Engineer: The target is a sigma-70 family RNA polymerase sigma factor from Clostridium septicum. The site is a helical surface with aromatic, aliphatic and acidic side chains.

Target sequence: MEVYTLDIMKEIIRWQSGNYDAFNKIYTRYYERIYWLCFNILKEEDDAMDATQETFIEALKRINKLKNVKAFYSWIRKIAVCICNKIIIKNKKNLIINDEDLKLYKDSEDQRPEVVFLKNENRDLMLSSINRLKAKKRDVIFLYYYKDLDIQTISEVLNCPVGTVKSRLNSARNDLKNYYKAI

Starting nanobody: QVQLVESGGGLVQPGGSLRLSCAASGSRLGVISMGWYRQAPGKQRELVAHILLGRLTNYADSVKGRFTISRDNAKNTVYLQMNSLKPEDTAVYYCNESRGIIWSNGKFVPGAGTSWGQGTQVTVSS

This is the structural model for those sequences.
């Protein structure tokens, strides 16, 4: 165990005991990590900053509910992901998918071939096919290809196992391929 | 270094209103609180209002119900709406940004070692 890790655990305990000067050290240690997590999820600087601030507000309210101080980072990370998910859900009702949005995909994985058909010039037909997906499949397609989230992060945002994210992506790709082929 | 620019001060009659603005030149990242202090001649600088983590507001008892602090994150600007102004509100008002907090008298207040603006004069006089 690293010396600075023990020092952080001492500060968390001090915070739980009412020493709010300890909050300054914890905030300084973690705010940037939380910000980049939120930015990786939300892809919008102002939203990520707001989510980071809300995360630490929730941490202030709930620190006495943390039973194992060794779990602090995983605990505050879950708070951050929950807040990011609420922002994503709030924004989803006005989702607009166009050619520029469809170009936001990863080139680094073997699963890219199914995304190629999303570049079709017949844009209205492609958007209709995406909207025919069940909500859970549409969510995974959106997060993976438009928000550029990795599967582990999508698993955390959607609160479902990594295997489920993978199977939904695969199923969504197959559904889109079939819709496009039937047309 | 963050630069803070206050505006909106001036002369107003008792019962009047003013809105102070404070624009910050730097990133919001890492900022714990922003707010307003004031200093009347011969007195110590005192907390008027602050926003902790962009949402948690705190006010001096002497201004509760009359003053409202708010923040526009897109403009990185903090406002102080001052209503029902009294002669005792006459002071130089300073914008403040802090990366630390202190627990004092049951409240979070801005910590030491913070950034300050140059101040804006508010005068309430009949």
């Amino acid at each position: 165990m690293e010396v600075y890790t023990l020092d952080i655990m001492k500060e968390i305990i001090r915070w739980q005991s009412g020493n709010y000067d300890a909050f300054n050290k914890i905030y300084t240690r973690y705010y940037e990590r939380i910000y980049w997590l939120c930015f990786n999820i939300l892809k919008e600087e102002d939203d990520a900053m707001d989510a980071t601030q809300e995360t630490f507000i929730e941490a202030l309210k709930r620190i006495n509910k943390l039973k194992n101080v060794k779990a602090f980072y995983s605990w505050i990370r879950k708070i951050a992901v929950c807040i990011c998910n609420k922002i994503i859900i709030k924004n989803k009702k006005n989702l607009i998918i166009n050619d520029e949005d469809l170009k936001l995909y990863k080139d680094s994985e073997d699963q890219r071939p199914e995304v190629v058909f999303l570049k079709n010039e017949n844009r209205d037909l492609m958007l209709s096919s995406i909207n025919r997906l069940k909500a859970k499949k549409r969510d995974v397609i959106f997060l993976y290809y438009y928000k550029d989230l990795d599967i582990q992060t999508i698993s955390e945002v959607l609160n479902c196992p990594v295997g489920t994210v993978k199977s939904r992506l695969n199923s969504a790709r197959n559904d889109l391929k079939n819709y496009y082929k039937a047309i | 270094q963050v630069q803070l620019v206050e505006s909106g001060g001036g002369l107003v009659q008792p019962g009047g209103s003013l809105r102070l603005s404070c624009a910050a030149s730097g990133s919001r990242l890492g900022v714990i609180s922003m707010g307003w202090y004031r200093q009347a001649p011969g007195k110590q600088r005192e907390l008027v209002a602050h926003i902790l983590l962009g949402r948690l507001t705190n006010y001096a008892d002497s201004v509760k119900g009359r003053f409202t602090i708010s923040r526009d994150n897109a403009k990185n600007t903090v406002y102080l709406q001052m209503n029902s102004l009294k002669p005792e509100d006459t002071a130089v008002y300073y914008c403040n940004e802090s990366r630390g907090i202190i627990w004092s008298n049951g409240k979070f207040v801005p910590g030491a070692g913070t950034s300050w603006g140059q101040g804006t004069q508010v005068t309430v006089s009949s």

Analyst: Every structure and binding outcome here is computed, not measured. Numbering runs sequentially along each chain, with no antibody scheme. Each round mutates the parent, the best binder so far, and only improvements carry forward.

Engineer: Consider G30P, L52Y, L53A and W103F together. Do they raise, lower or preserve binding?

Analyst: They lower predicted binding sharply. In the parent, L53 in CDR2 rests against target F23, Y27, F56 and I57, and W103 in CDR3 against target Y20. The variant has no reliable pose. Alanine probably covers too little of that hydrophobic patch, but no mutation is isolated.

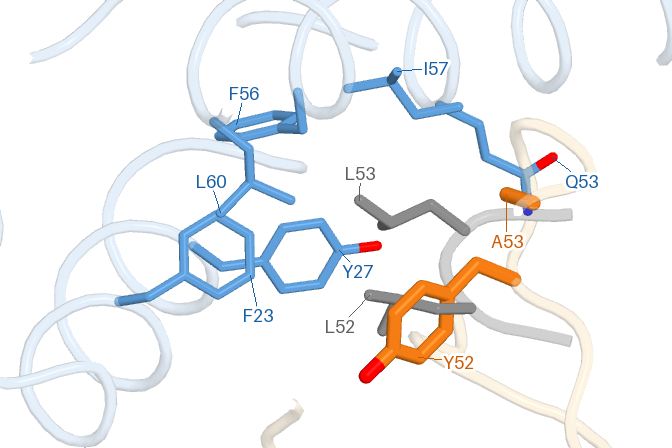
L53A and L52Y overlaid on the parent's pose near target F23, Y27 and I57, with old side chains gray, new ones orange and target residues blue. In every panel, a dashed line is a polar contact in that particular model; some don't hold up in repeat predictions, and the text doesn't count them.

Engineer: What happens to affinity with G30Y, I32V, L56E and G100R?

Analyst: Predicted affinity falls steeply, with no dependable pose. The parent's I32 lies against target Y27, and its L56 against target I57. Shortening one and charging the other could weaken that packing, though the glycine replacements may also matter.

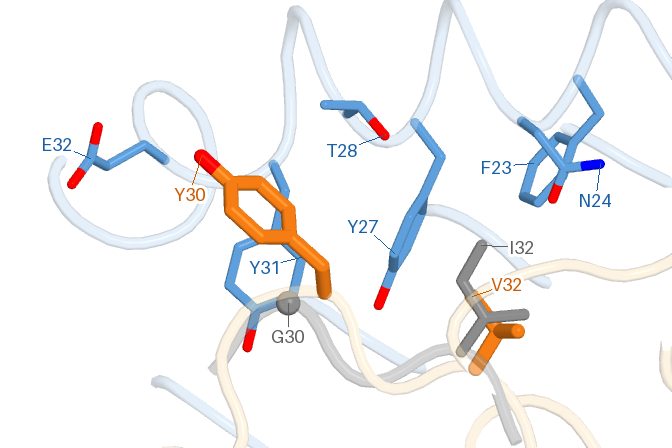
G30Y and I32V near target Y27 and Y31.

Engineer: Assess whether L53M alone damages binding.

Analyst: It does; predicted binding suffers, and the pose becomes uncertain. Methionine is still hydrophobic, so leucine's particular shape may suit the patch around target F23 and I57 better than a flexible, unbranched chain.

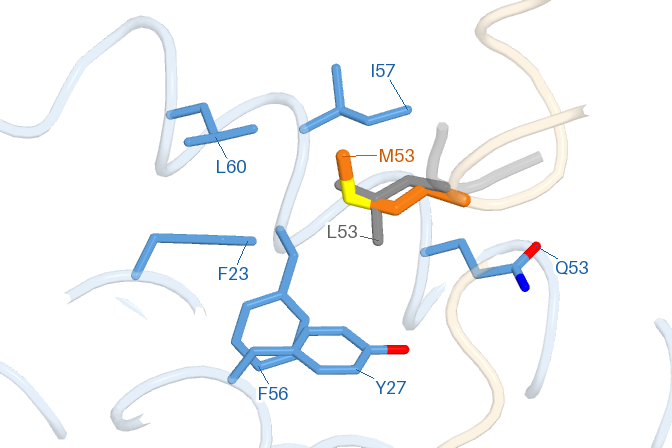
L53M among target F23, Y27, F56 and I57.

Engineer: What happens if we go with G54E?

Analyst: Modelled binding gets much weaker. This CDR2 glycine only grazes target Q53, and the variant cannot be placed reliably. Glutamate may lack room, strain the loop or be repelled by nearby target D50.

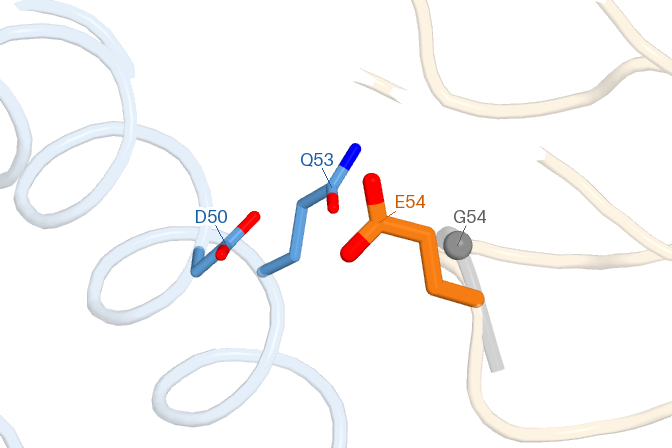
G54E overlaid on the parent's pose beside target D50 and Q53.

Engineer: Your verdict on G30L, L53V, R55Y and F108R: help, hindrance or neither?

Analyst: A major hindrance in the prediction, with no convincing pose. Tyrosine cannot reproduce the salt bridge from binder R55 to target E54, and arginine puts a charge where binder F108 meets target Y20. The individual effects cannot be separated.

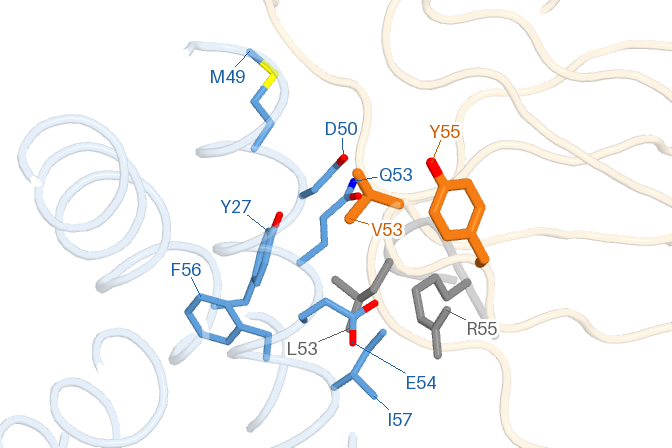
L53V and R55Y overlaid on the parent's pose near target Y27, E54 and I57.

Engineer: What's the likely effect of G30I, L53Y, W103M and F108W?

Analyst: A large loss in binding is expected. This round replaces both CDR3 rings that meet target Y20 and puts a bulkier, more polar residue at binder position 53. Without a trustworthy pose, the cause stays open.

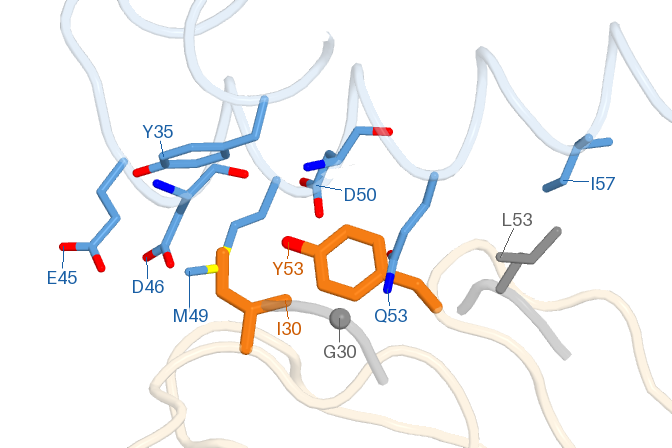
L53Y and G30I overlaid on the parent's pose, with target Y35, M49 and Q53.

Engineer: Consider R55V. Does it raise, lower or preserve binding?

Analyst: It greatly lowers predicted binding, leaving no settled pose. Binder R55 lies along target E54 and I57 and pairs its charge with E54. Valine has neither the reach nor the charge, which plausibly explains the loss.

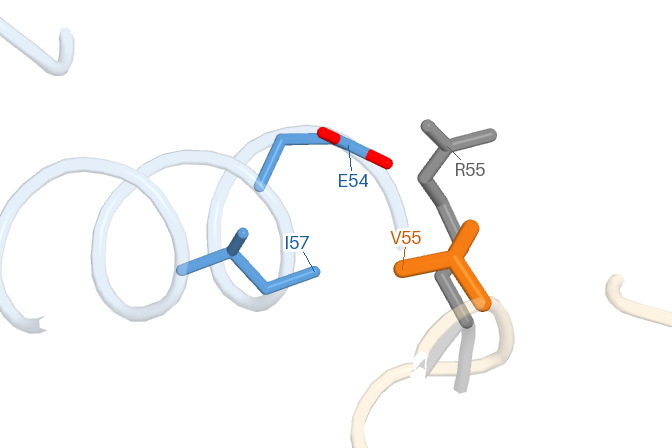
R55V overlaid on the parent's pose beside target E54 and I57.

Engineer: What happens to affinity with I32G, L53F, G54N and I101V?

Analyst: Computed affinity falls a long way, and placement is unreliable. The parent's I101 touches target F23 and makes a backbone hydrogen bond to target N24. Trimming it and binder I32 may cost packing against the target's rings, but the CDR2 mutations could contribute too.

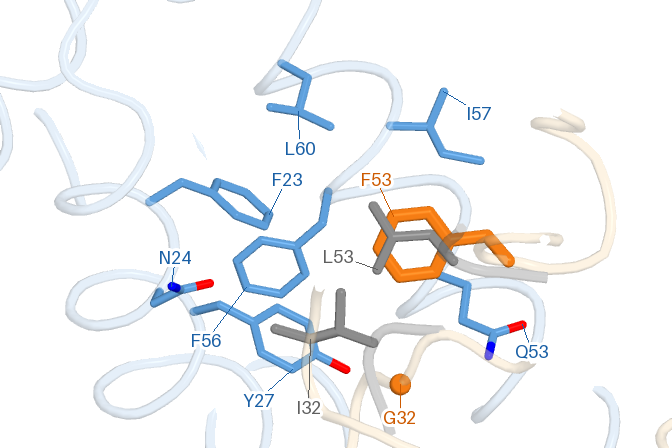
L53F and I32G overlaid on the parent's pose near target F23, Y27 and F56.

Engineer: Assess whether S27M, L29V, I101L and W103F damage binding.

Analyst: They do; predicted binding suffers badly, with no clear pose. The parent's L29 nestles against target Y31 and Y35, while its S27 just brushes target M49. Most of these swaps are conservative, hinting that shape matters alongside hydrophobicity.

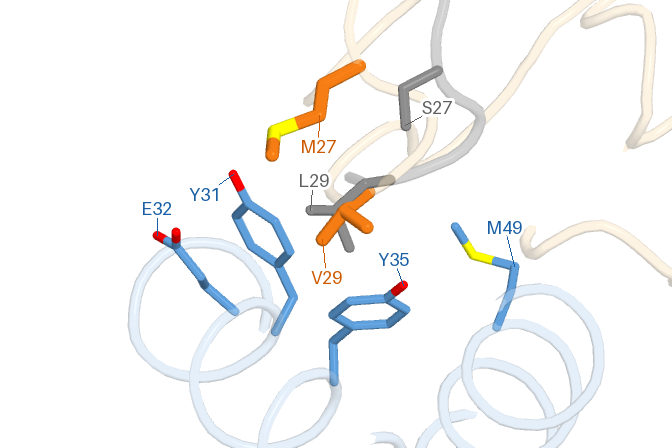
L29V and S27M near target Y31, Y35 and M49.

Engineer: What if we go with V31I, L53F, R55V and I102D?

Analyst: Binding is predicted to get far weaker, and no firm pose emerges. R55V, which removes the salt bridge to target E54, is very harmful alone and could suffice. The new aspartate may also be repelled by target D21, which binder I102 lightly contacts.

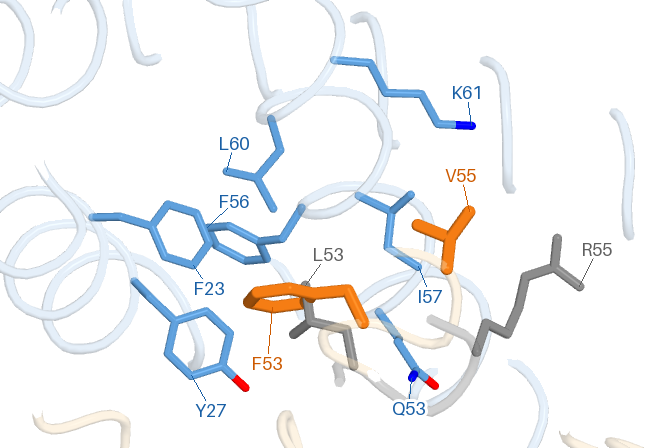
L53F and R55V near target F23, Y27 and I57.

Engineer: Your verdict on L29T: help, hindrance or neither?

Analyst: A serious hindrance to modelled binding, with the pose left in doubt. Threonine is shorter and more polar, so it probably cannot replace this CDR1 leucine against the rings of target Y31 and Y35.

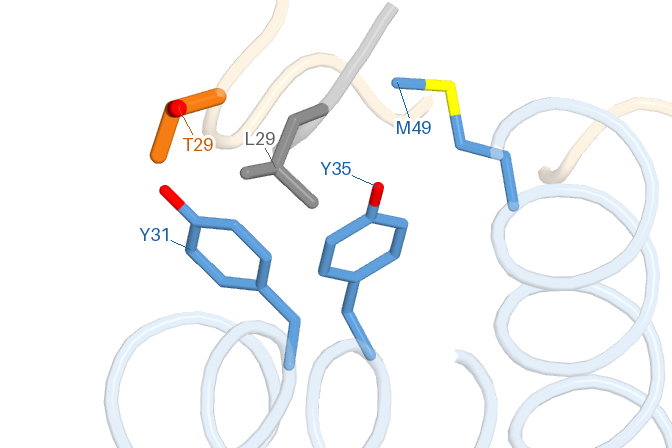
L29T overlaid on the parent's pose beside target Y31, Y35 and M49.

Engineer: What's the likely effect of I32G alone?

Analyst: A large predicted loss, with no secure placement. Glycine removes the side chain that rests on target Y27 and may also loosen CDR1.

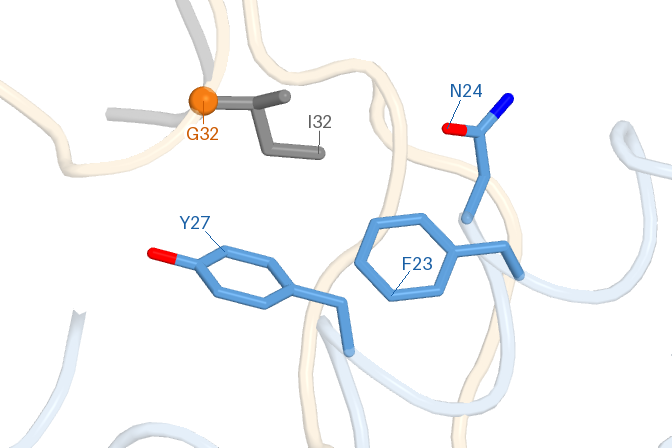
I32G overlaid on the parent's pose near target F23, N24 and Y27.

Engineer: Consider G30L alone. Does it raise, lower or preserve binding?

Analyst: It roughly preserves predicted binding. The glycine only skims target Y27 and Y31, whereas leucine settles against Y31. Binder L29 also gains a backbone hydrogen bond to target Y27 and packing with target M49 and T52. These extra contacts bring no clear benefit, so the starting design remains the parent.

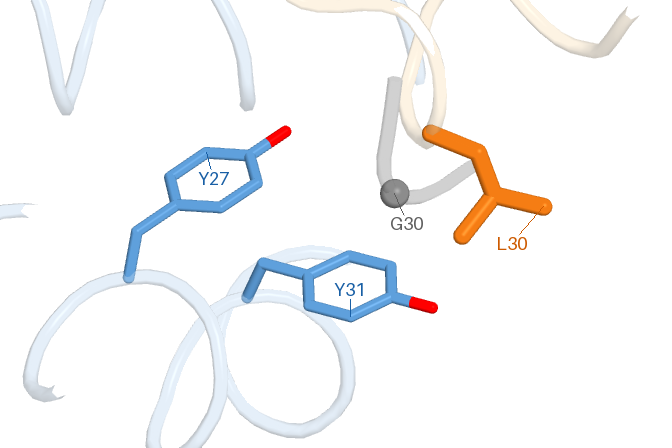
G30L beside target Y27 and Y31.

Engineer: What happens to affinity with G100T?

Analyst: Predicted affinity rises. This CDR3 glycine hardly reaches target N24, but threonine lies against it, and binder L29 picks up contact with target M49. A small, partly polar side chain plausibly fills a gap beside the asparagine. G100T is carried into the new parent.

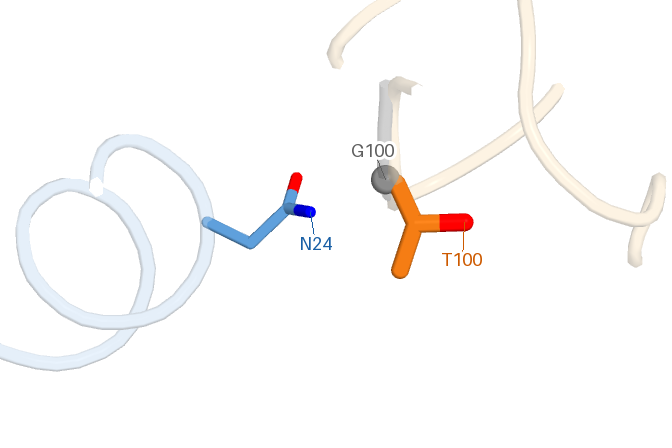
G100T beside target N24.

Engineer: Assess whether M34R, F108M, V109Y and G113Y damage binding.

Analyst: They don't; computed binding improves. The parent's F108 sits against target Y20 and L60, while methionine only brushes L60. The other three positions make no lasting target contact before or after. The backbone hydrogen bond to target Y27 moves from binder V31 to G30, and binder L53 loses its packing with target Y27 and F56. The contacts don't explain the gain, and no single mutation can take credit. All four join the parent.

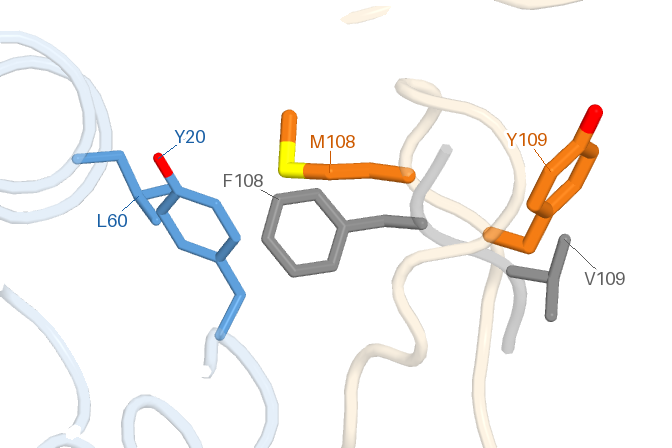
F108M and V109Y with target Y20 and L60.

Engineer: What happens if we go with I32Y, L53I, R55Y and I101L?

Analyst: Predicted binding gets much weaker, without a credible pose. The arginine that pairs with target E54 is gone, and the side chains meeting target Y27, I57 and F23 change shape. Any of these could contribute.

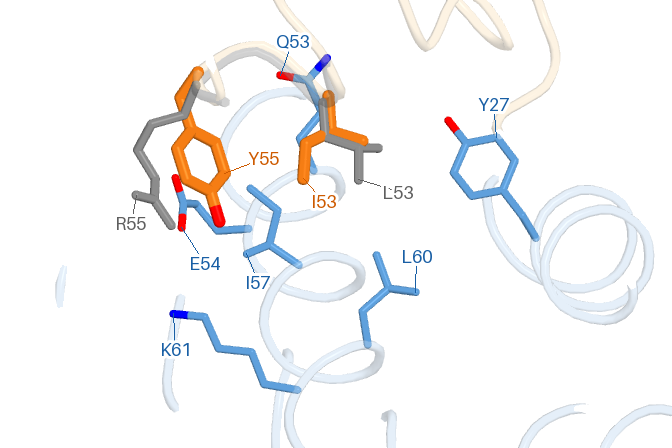
R55Y and L53I overlaid on the parent's pose near target E54, I57 and K61.

Engineer: Your verdict on L53N: help, hindrance or neither?

Analyst: A severe hindrance to predicted binding, and the pose is unresolved. In this parent, binder L53 still leans on target I57. Asparagine is similar in size, but its polar amide is probably a poor partner for that hydrocarbon surface.

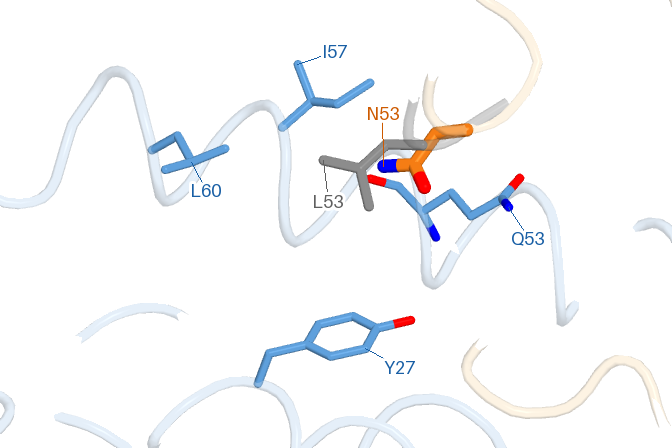
L53N overlaid on the parent's pose near target Y27, I57 and L60.

Engineer: What's the likely effect of I32G, T100Y, W103F and S104V?

Analyst: A large loss in modelled binding, with a different pose. Binder position 32 leaves target Y27 and only grazes Q53. Position 100 trades target N24 for packing with M49 and a hydrogen bond to D50. Binder F103 meets target F23, N24 and Y27 as well as Y20, while position 104 still makes no stable contact. I32G, very harmful alone in the starting design, may account for much of the loss. The parent stands.

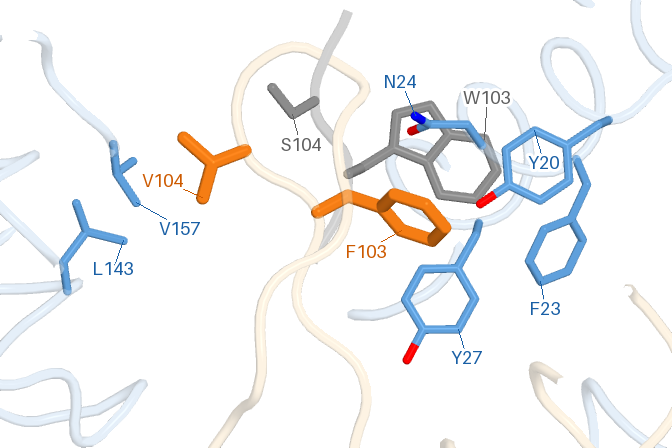
W103F and S104V near target Y20, F23 and Y27, with the parent overlaid on the new pose.

Engineer: Which design is best overall?

Analyst: The one carrying M34R, G100T, F108M, V109Y and G113Y. It is predicted to bind far better than the start, with moderate confidence in its interface.

Final nanobody: QVQLVESGGGLVQPGGSLRLSCAASGSRLGVISRGWYRQAPGKQRELVAHILLGRLTNYADSVKGRFTISRDNAKNTVYLQMNSLKPEDTAVYYCNESRTIIWSNGKMYPGAYTSWGQGTQVTVSS

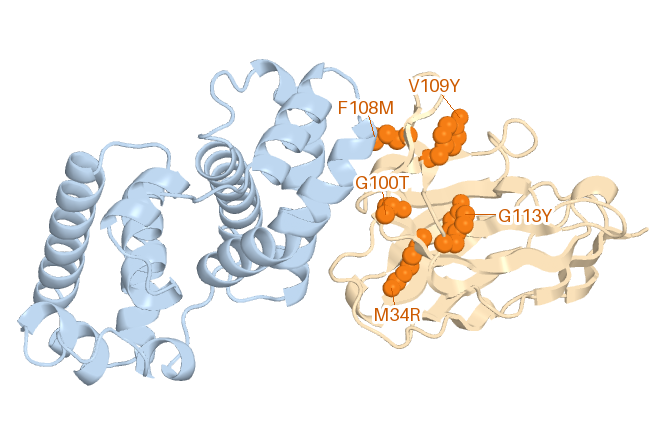
The final complex, with the target pale blue, the binder pale orange and side chains that differ from the start as orange spheres.

Engineer: So what does this target want from a binder?

Analyst: The predictions favor closely fitting hydrophobic side chains: binder L29 on target Y31, Y35 and M49, binder I32 on target Y27, and binder L53 and L56 on target I57. In CDR3, I101 and W103 cover target F23 and Y20, and threonine at position 100 suits target N24 better than glycine does.

Arginines meet the acidic residues in the model. Binder R28 pairs with target D46 and D50, binder R55 with target E54, and framework R71 with target D50, which also hydrogen bonds to binder N73. Of these, only R55 is probed by mutation.

The predictions argue against a small polar residue at binder position 29, glycine at 32, glutamate at 54 or losing the arginine at 55. At 53, even methionine falls short of leucine. They favor keeping those residues while exploring the edge of the interface, where extra contacts alone do not guarantee a gain.